Student: The target is a PqqD family protein from Parvimonas, and the binder is a nanobody; each chain is numbered sequentially from its first residue.
Target: MNDIAFIKPQSFLSWQILEDRVIIKNEKDQSYFEFKDTGFEIIRMILCEEVNIRLIVDRISKIYNVDFNVLLSDVEEFLSNLIKDKLVYI
Starting nanobody: DVQLVESGGGLVQPGGSLRLSCAASGRTFSSDTMGWFRQAPGKAREFVVAIYPRGSKADAVSLEGRFTISRDNAKNTVYLQINSLRPEDTAVYYCASSDKGPLGLPNPSSDYIYWGQGTLVTVSS

The two are predicted to dock like this:
Amino acid sequence: MNDIAFIKPQSFLSWQILEDRVIIKNEKDQSYFEFKDTGFEIIRMILCEEVNIRLIVDRISKIYNVDFNVLLSDVEEFLSNLIKDKLVYI
Amino acid sequence: DVQLVESGGGLVQPGGSLRLSCAASGRTFSSDTMGWFRQAPGKAREFVVAIYPRGSKADAVSLEGRFTISRDNAKNTVYLQINSLRPEDTAVYYCASSDKGPLGLPNPSSDYIYWGQGTLVTVSS
């Protein structure tokens, strides 16, 4: 995965950022997605900032002590699922 | 048939140490990511530590390294060592497992499929 490309939300989304979660609605098909815990942190960064994988991994590593290669793999899989669900693009 | 059973909770003084155990049965968990979570009264459940199938570990930076997970695959058991206990560590501690292989960070809590019933740790003078 290109680790310097910015990850952007799809233009047809609406969302609500709550205290402990983000709820995303796809306005094209009315589907809903909910993100808590680490997914909440990652989605909030994507929706509120211009971030790439390197920035995401750096930010998460300040919250959790974990091996870099394990963290990178987990972040890449999470992002791939977001792309598959049509929530973000690179 | 699958069970995770935590034990070892109790009342401890601030600055003390405690070791929790999580005995697993009904399947082998050596290929699972195992984690400990806790829930203080009136608060959301939070991640404490995890151990991946290959032995790598993750912990929350905010807990300052006071929590250590270990795994004994021969006994199908996971342990949580808690040191330098503080009153804010008072919570019900849960053992949980995820069968998704190397995904070990606290992704959305839905990634952990099996949960124990919890063991209460109270830190009080």
């Amino acid at each position: 995965m290109n680790d310097i490309a910015f990850i952007k939300p799809q233009s047809f989304l609406s969302w609500q950022i709550l205290e402990d979660r983000v709820i995303i609605k796809n306005e094209k098909d009315q589907s809903y997605f909910e993100f808590k815990d680490t997914g909440f942190e990652i989605i909030r960064m994507i929706l509120c900032e211009e971030v790439n994988i390197r920035l995401i991994v750096d930010r998460i590593s300040k919250i959790y002590n974990v091996d870099f290669n394990v963290l990178l793999s987990d972040v890449e899989e999470f992002l791939s699922n977001l792309i598959k669900d049509k929530l973000v693009y690179i | 048939d699958v069970q995770l059973v935590e034990s070892g909770g109790g009342l401890v003084q601030p600055g003390g140490s405690l070791r929790l155990s999580c005995a697993a049965s009904g399947r082998t968990f050596s290929s699972d990511t195992m984690g400990w979570f806790r829930q203080a009264p009136g608060k959301a459940r939070e991640f404490v530590v995890a151990i991946y199938p290959r032995g790598s570990k993750a912990d929350a930076v905010s807990l300052e390294g006071r929590f250590t997970i270990s795994r004994d695959n021969a006994k199908n058991t996971v342990y949580l060592q808690i040191n330098s206990l503080r009153p804010e560590d008072t919570a019900v501690y849960y053992c949980a497992s995820s069968d998704k292989g190397p995904l070990g960070l606290p992704n959305p809590s839905s990634d952990y499929i099996y949960w124990g019933q919890g063991t209460l740790v109270t830190v009080s003078s």
Every structure and every binding change here comes from a prediction model's own scoring of the interface, and nothing was measured in a lab. The first design is D59H + G104Y + S109N. Asp59, in CDR2, hydrogen-bonds and packs against target Asn65; in CDR3, the backbone of Gly104 hydrogen-bonds to target Asp74, and Ser109 lightly contacts target Asp37. What's the binding verdict?

Tutor: Unfavorable: much weaker binding is predicted, so the parent sequence stays. The model finds no arrangement it trusts, so no new contacts can be read. A likely factor is the loss of Asp59, whose side chain suits the polar Asn65, but three mutations changed together and none can be singled out.

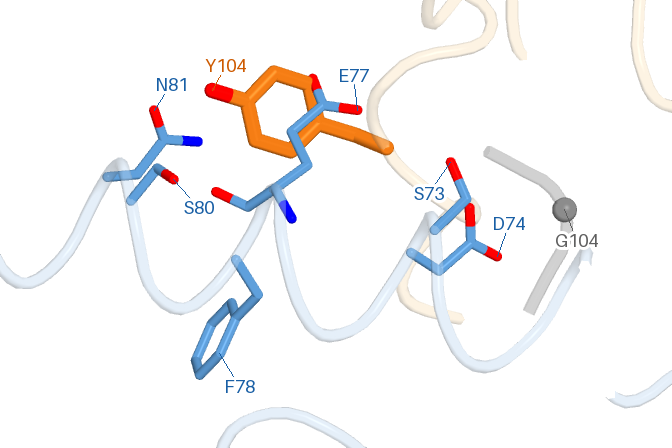
Close-up of G104Y on the earlier design's pose, with the old side chain gray, the new one orange and target residues, including Asp74 and Phe78, blue. Each close-up shows one of several predicted models, with close polar atoms joined by dashes; the discussion ignores those that don't recur across predictions.

Student: Next is P106R alone. Pro106, in CDR3, packs on target Tyr64, and its backbone hydrogen-bonds to target Thr38. How should it rank against the parent sequence?

Tutor: About level with it, by prediction, so the parent sequence is kept. Arg106 swaps those contacts for light touches on target Lys36, Asp37, Glu77 and Phe78. Perhaps the nearby acids, Asp37 and Glu77, offset the repulsion expected from Lys36 and the lost packing.

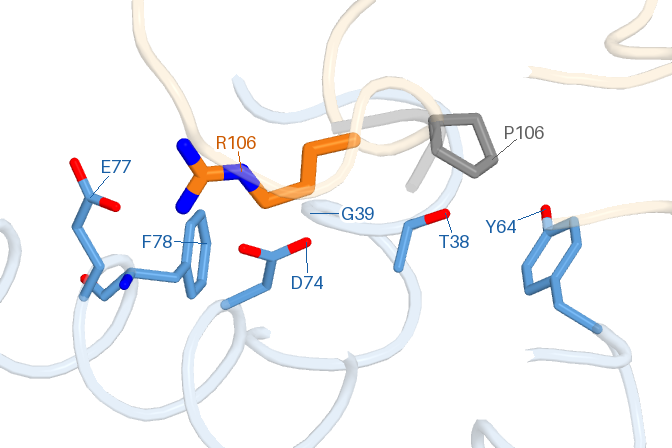
Close-up of P106R, with target residues including Thr38, Tyr64 and Glu77.

Student: Now D59M by itself, at the residue that bonds to target Asn65 through both backbone and side chain. Up, down or flat?

Tutor: Down, the model predicts, and the parent sequence is unchanged. No dependable pose comes back. Methionine's side chain can't replace aspartate's hydrogen bond to Asn65, which is a plausible reason, and here no other mutation clouds the comparison.

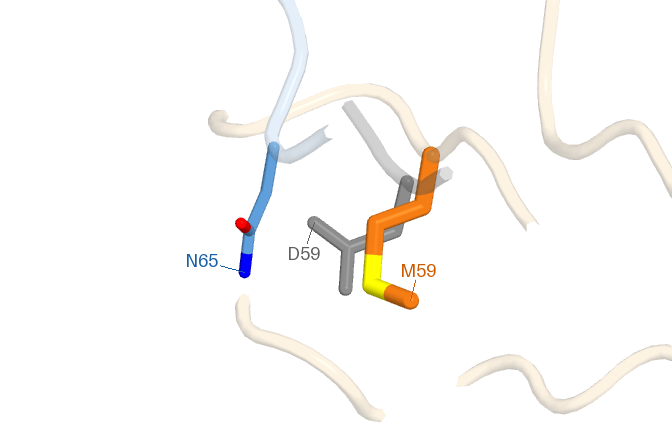
Close-up of D59M beside target Asn65.

Student: A58Q + D59F changes two CDR2 neighbors. Ala58 packs on target Val66, and Asp59 holds Asn65. Is the pair tolerated without loss of affinity?

Tutor: No, a large loss of affinity is predicted, and the parent sequence stands. The interface can't be modelled with confidence. Phenylalanine, like methionine, lacks a polar group for Asn65, which may contribute, though the larger, polar Gln58 could matter too.

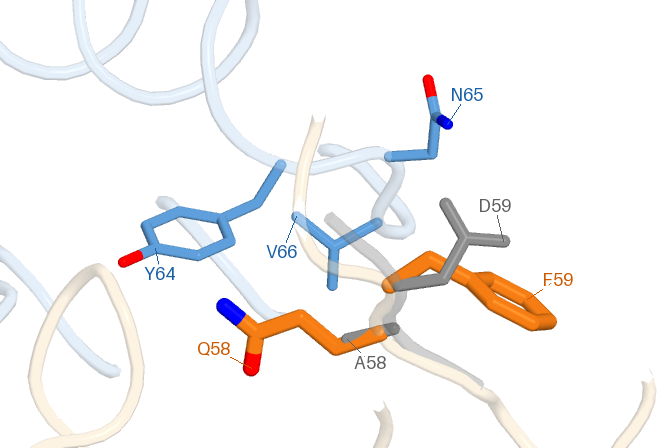
Close-up of A58Q and D59F on the earlier design's pose, near target Asn65 and Val66.

Student: What's the verdict on Y52N + D59E + L103Y? Tyr52, in CDR2, packs on target Val70 and hydrogen-bonds to Asp74. Asp59 makes its usual bonds to Asn65, and Leu103, in CDR3, lightly touches Asp74.

Tutor: Unfavorable: far weaker binding is expected, and the parent sequence remains. Again the pose is too uncertain to read. Glutamate keeps the negative charge at 59 but is longer, so charge alone may not be enough there. Losing Tyr52's aromatic ring could be just as important; this design can't separate them.

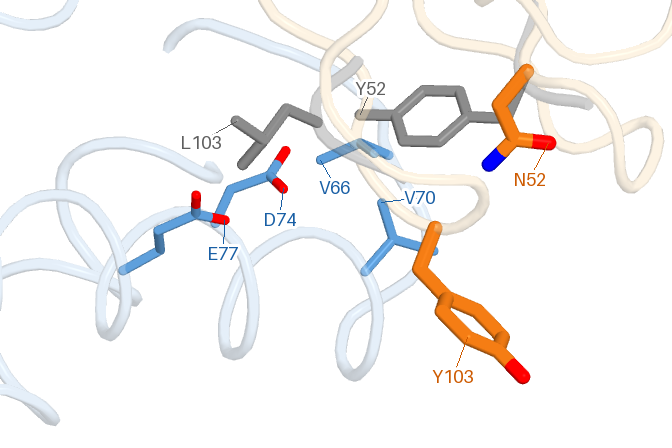
Close-up of Y52N and L103Y on the earlier design's pose, near target Val70 and Asp74.

Student: N107V is a single mutation in CDR3, where Asn107 makes slight contact with target Asp37 and Thr38. Above or below the parent sequence?

Tutor: Below it, by prediction, so the parent sequence carries on. There is no reliable placement for Val107. One possible reason is that valine gives up a polar side chain next to two polar target residues.

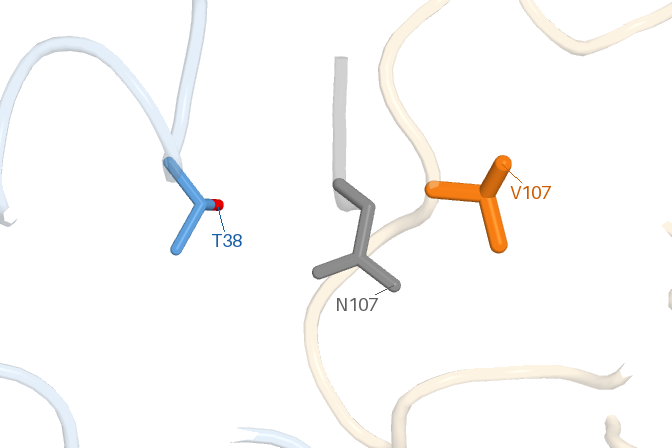
Close-up of N107V near target Thr38.

Student: Y52N + D59W removes Tyr52, with its contacts to target Val70 and Asp74, and Asp59, with its bonds to Asn65. Up, down or flat?

Tutor: Down, and by a large predicted margin; the parent sequence holds. The model can't place this binder confidently either. Trading a small acid for a bulky aromatic at 59 probably disturbs the fit to Asn65, but the Tyr52 change shares the uncertainty.

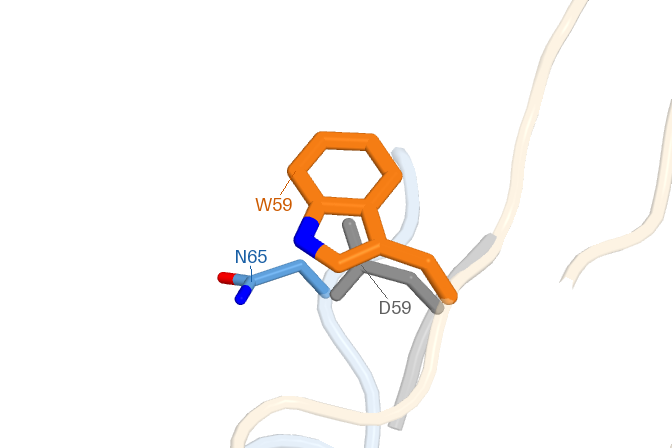
Close-up of D59W beside target Asn65.

Student: P102N + G104F + P106Q falls entirely in CDR3. Pro102 grazes target Asp74, Gly104 bonds to Asp74 through its backbone, and Pro106 packs on Tyr64 and bonds to Thr38 through its backbone. Is affinity kept?

Tutor: Yes, and it is even predicted to improve, so this becomes the new parent sequence. Phe104 packs on target Tyr64, Val66 and Leu71, Asn102 hydrogen-bonds to Glu77, and Gln106 packs on Asp37 and pairs backbone to backbone with Gly39. Unchanged Ala60 also gains packing on Tyr64. An aromatic ring suits that largely greasy patch, though the gain belongs to the trio.

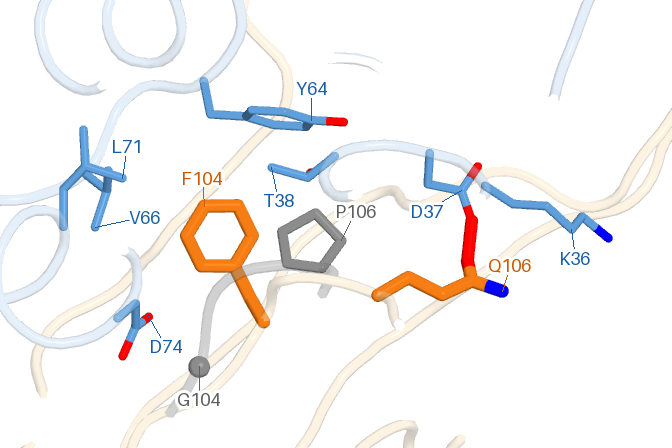
Close-up of G104F and P106Q, with the old binder laid onto the new pose, near target Tyr64, Leu71 and Asp74.

Student: On that parent sequence comes N107T + D111G. Asn107 now packs on target Phe78, while Asp111, also in CDR3, has no steady target contact. What's the verdict?

Tutor: Favorable: stronger binding is predicted, and both mutations are carried forward. Thr107 packs on target Phe35 instead, and Leu105 takes up packing on Phe78, while Ala60 lets go of Tyr64. Covering both phenylalanines may help, but the two mutations aren't separated.

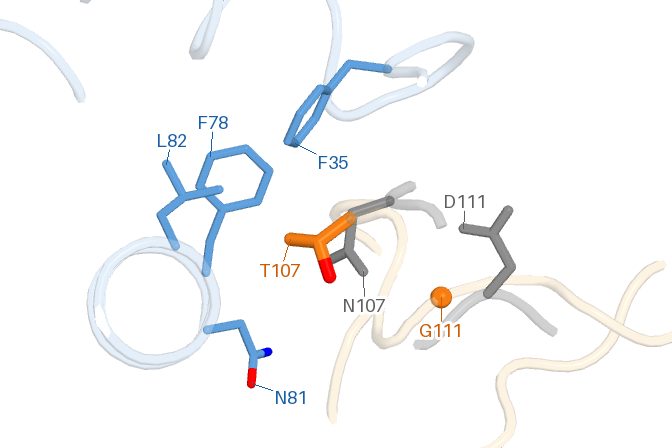
Close-up of N107T and D111G, with target residues including Phe35 and Phe78.

Student: F104G + Q106Y + S109E follows. Phe104 packs on target Thr38, Tyr64, Leu71 and Asp74; Gln106 has only light contacts, several around Asp37; Ser109 brushes Asn81. Where does this design rank?

Tutor: Below the parent sequence, by prediction, so that sequence is retained. Tyr106 packs on Tyr64 and hydrogen-bonds to Asp74, and Glu109 forms a salt bridge with Lys36, though it also sits near the like-charged Asp37. But Gly104 touches nothing steadily, the pose shifts, and the binder's Arg45 loses its salt bridge with target Asp37. The new contacts probably don't make up for these losses.

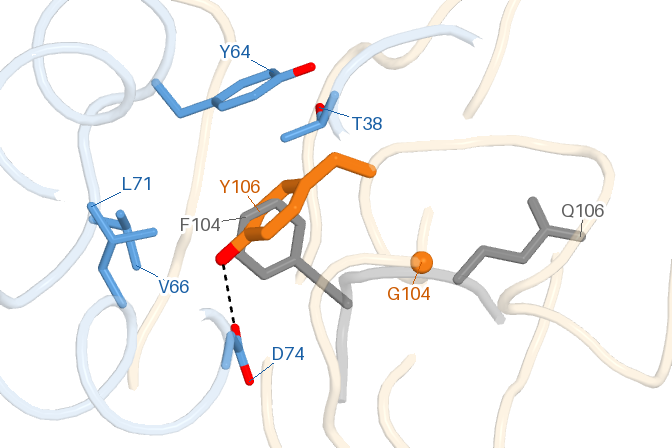
Close-up of F104G and Q106Y, with the old binder laid onto the new pose, near target Tyr64 and Asp74.

Student: F104G + Q106I + T107G also removes Phe104's packing, along with Gln106's light contacts and Thr107's packing on target Phe35. Up, down or flat?

Tutor: Down, with a large predicted drop, and the parent sequence stays. Ile106 packs on target Tyr64 and Val66, and Leu103 reaches Phe78, but both glycines make only faint contacts. The pose moves and the Arg45–Asp37 salt bridge is lost again. Two side chains' worth of packing is likely missed, with no way to divide the blame.

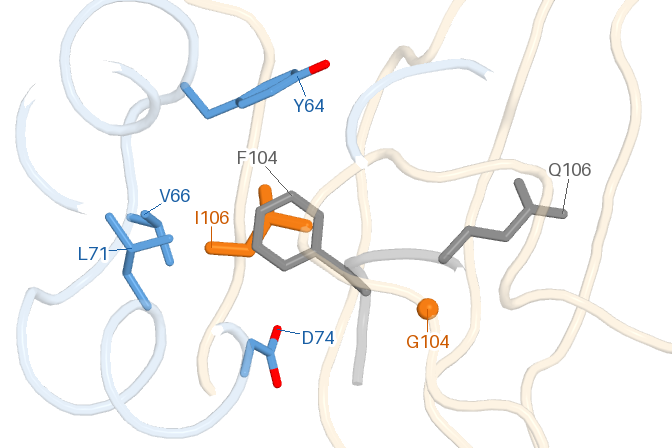
Close-up of F104G and Q106I, with the old binder laid onto the new pose, near target Tyr64, Val66 and Leu71.

Student: Is A58W + L105I + S109T tolerated? Ala58 packs on target Val66, Leu105 on Phe78, and Ser109 barely meets Asn81.

Tutor: No, a large loss of affinity is predicted; the parent sequence is kept. Yet Trp58 packs on target Tyr64, Val66 and Leu71, and Ile105 on Thr38, Ile42, Asp74 and Phe78. Thr109 has no steady contact, and framework residues Phe37 and Phe47 lose packing on Asp37 and Thr38. These contacts don't really explain so large a drop.

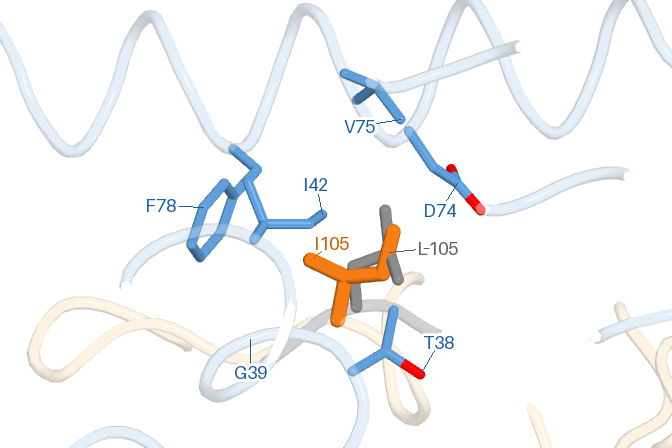
Close-up of L105I, with target residues including Ile42, Asp74 and Phe78.

Student: What about D99R + P108S, both in CDR3? Asp99 has no steady target contact, and Pro108 packs on target Phe33.

Tutor: Unfavorable: much weaker binding is predicted, and the parent sequence is unchanged. Ser108 hydrogen-bonds to target Asp37, and Thr107 gains a bond to Thr38, while Arg99 still touches nothing steadily. The binder shifts, though, and Arg45 gives up its salt bridge with Asp37, which may cost more than the new bonds return.

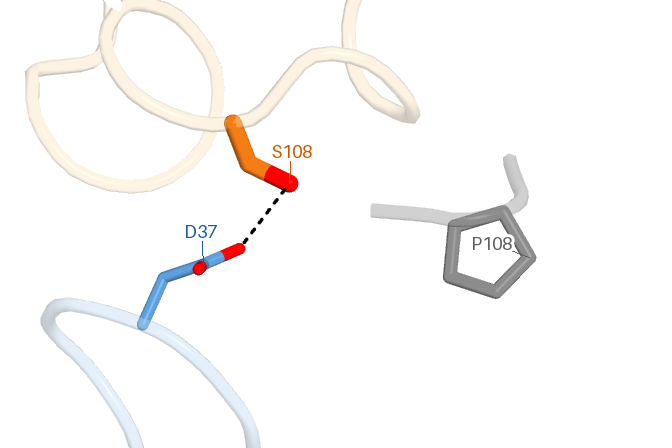
Close-up of P108S, with the old binder laid onto the new pose, near target Asp37.

Student: F104G + P108S pairs two positions seen before: Phe104 in its packing site and Pro108 against target Phe33. How does it rank?

Tutor: Below the parent sequence, the model predicts, so nothing is carried forward. Ser108 hydrogen-bonds to the backbone of target Lys36, Thr107 bonds to Thr38, and Ala60 packs on Tyr64. Gly104 keeps only light contacts, and the shifted pose lacks the Arg45–Asp37 salt bridge. Polar gains seem not to replace the lost aromatic packing, although Pro108 changed too.

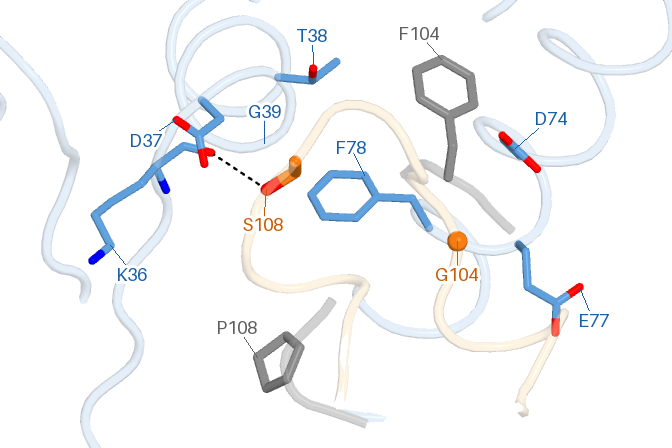
Close-up of F104G and P108S, with the old binder laid onto the new pose, near target Lys36, Thr38 and Asp74.

Student: K100S is a single CDR3 mutation, and Lys100 has no steady contact with the target. Up, down or flat?

Tutor: Up, by prediction, and K100S joins the parent sequence. Ser100 has no steady contact either, so the contacts don't explain the gain.

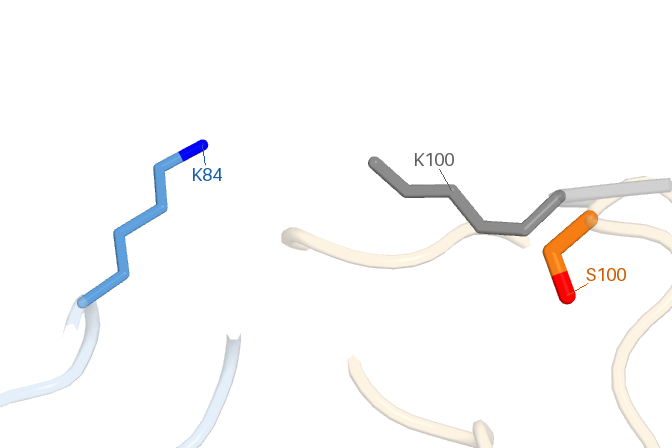
Close-up of K100S, with target Lys84.

Student: A58G + L103D changes Ala58, packed on target Val66, and Leu103, whose backbone hydrogen-bonds to Thr38 and Asp74. Is affinity kept?

Tutor: No, a large loss is predicted, and the parent sequence stands. No trustworthy pose emerges. Asp103 puts a negative charge near target Asp74, where repulsion is plausible, but Gly58 also removes a small packing contact.

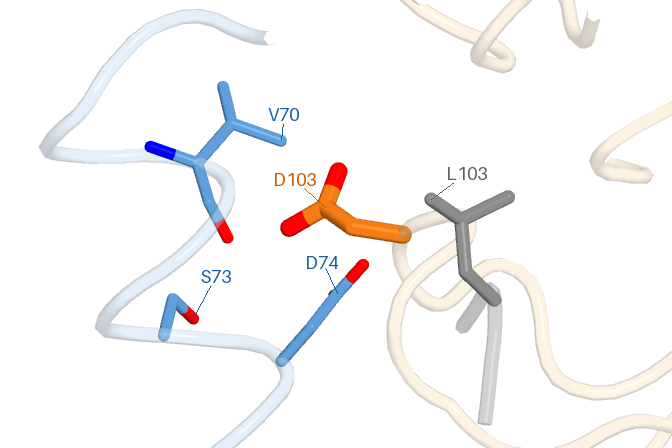
Close-up of L103D on the earlier design's pose, near target Ser73 and Asp74.

Student: Which design finishes best?

Tutor: The one that adds K100S to P102N + G104F + P106Q and N107T + D111G. It is predicted to bind far better than the starting nanobody.
Final nanobody: DVQLVESGGGLVQPGGSLRLSCAASGRTFSSDTMGWFRQAPGKAREFVVAIYPRGSKADAVSLEGRFTISRDNAKNTVYLQINSLRPEDTAVYYCASSDSGNLFLQTPSSGYIYWGQGTLVTVSS

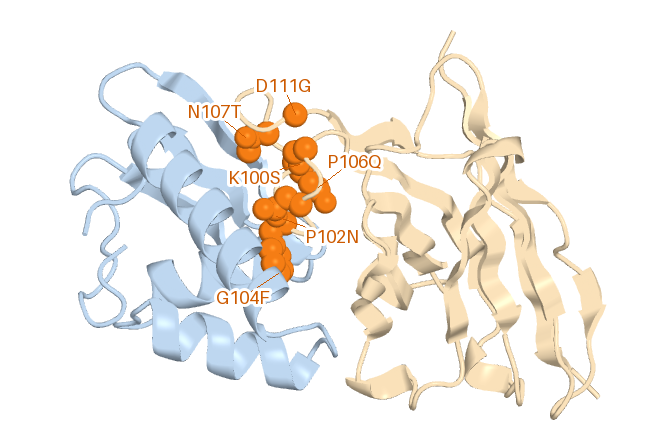
The whole final complex, with the target pale blue, the binder pale orange and the side chains that differ from the start shown as orange spheres.

Student: So what does this target want from a binder?

Tutor: The predictions favor an aromatic side chain at 104, where Phe104 packs among target Ile42, Ile60, Tyr64, Leu71 and Phe78. Every design that returns it to glycine falls, though always with other mutations. Tyrosine there was tried only alongside a change at Asp59, so it remains an open question.

They also favor keeping Asp59 for target Asn65: all five replacements fall, and D59M does so alone. Small Ala58 looks worth keeping beside Val66, since glutamine, tryptophan and glycine all appear in losing designs, but never by themselves. Tyr52, against Val70 and Asp74, carries the same caution.

Around the edge, polar or charged partners fit: Asn102 with Asp74 and Glu77, and Arg45 with Asp37. Threonine at 107 does well alongside D111G, whereas valine alone does not. Position 106 looks more forgiving, since arginine roughly held level in the starting design.

What to avoid, then, is emptying the site at 104, replacing Asp59, or accepting a new polar contact that comes with a shifted pose and a lost Arg45 salt bridge. Pro108 is best left alone for now, as both designs with serine there fall, each with a second mutation. Ser100 is worth keeping, though its benefit remains unexplained.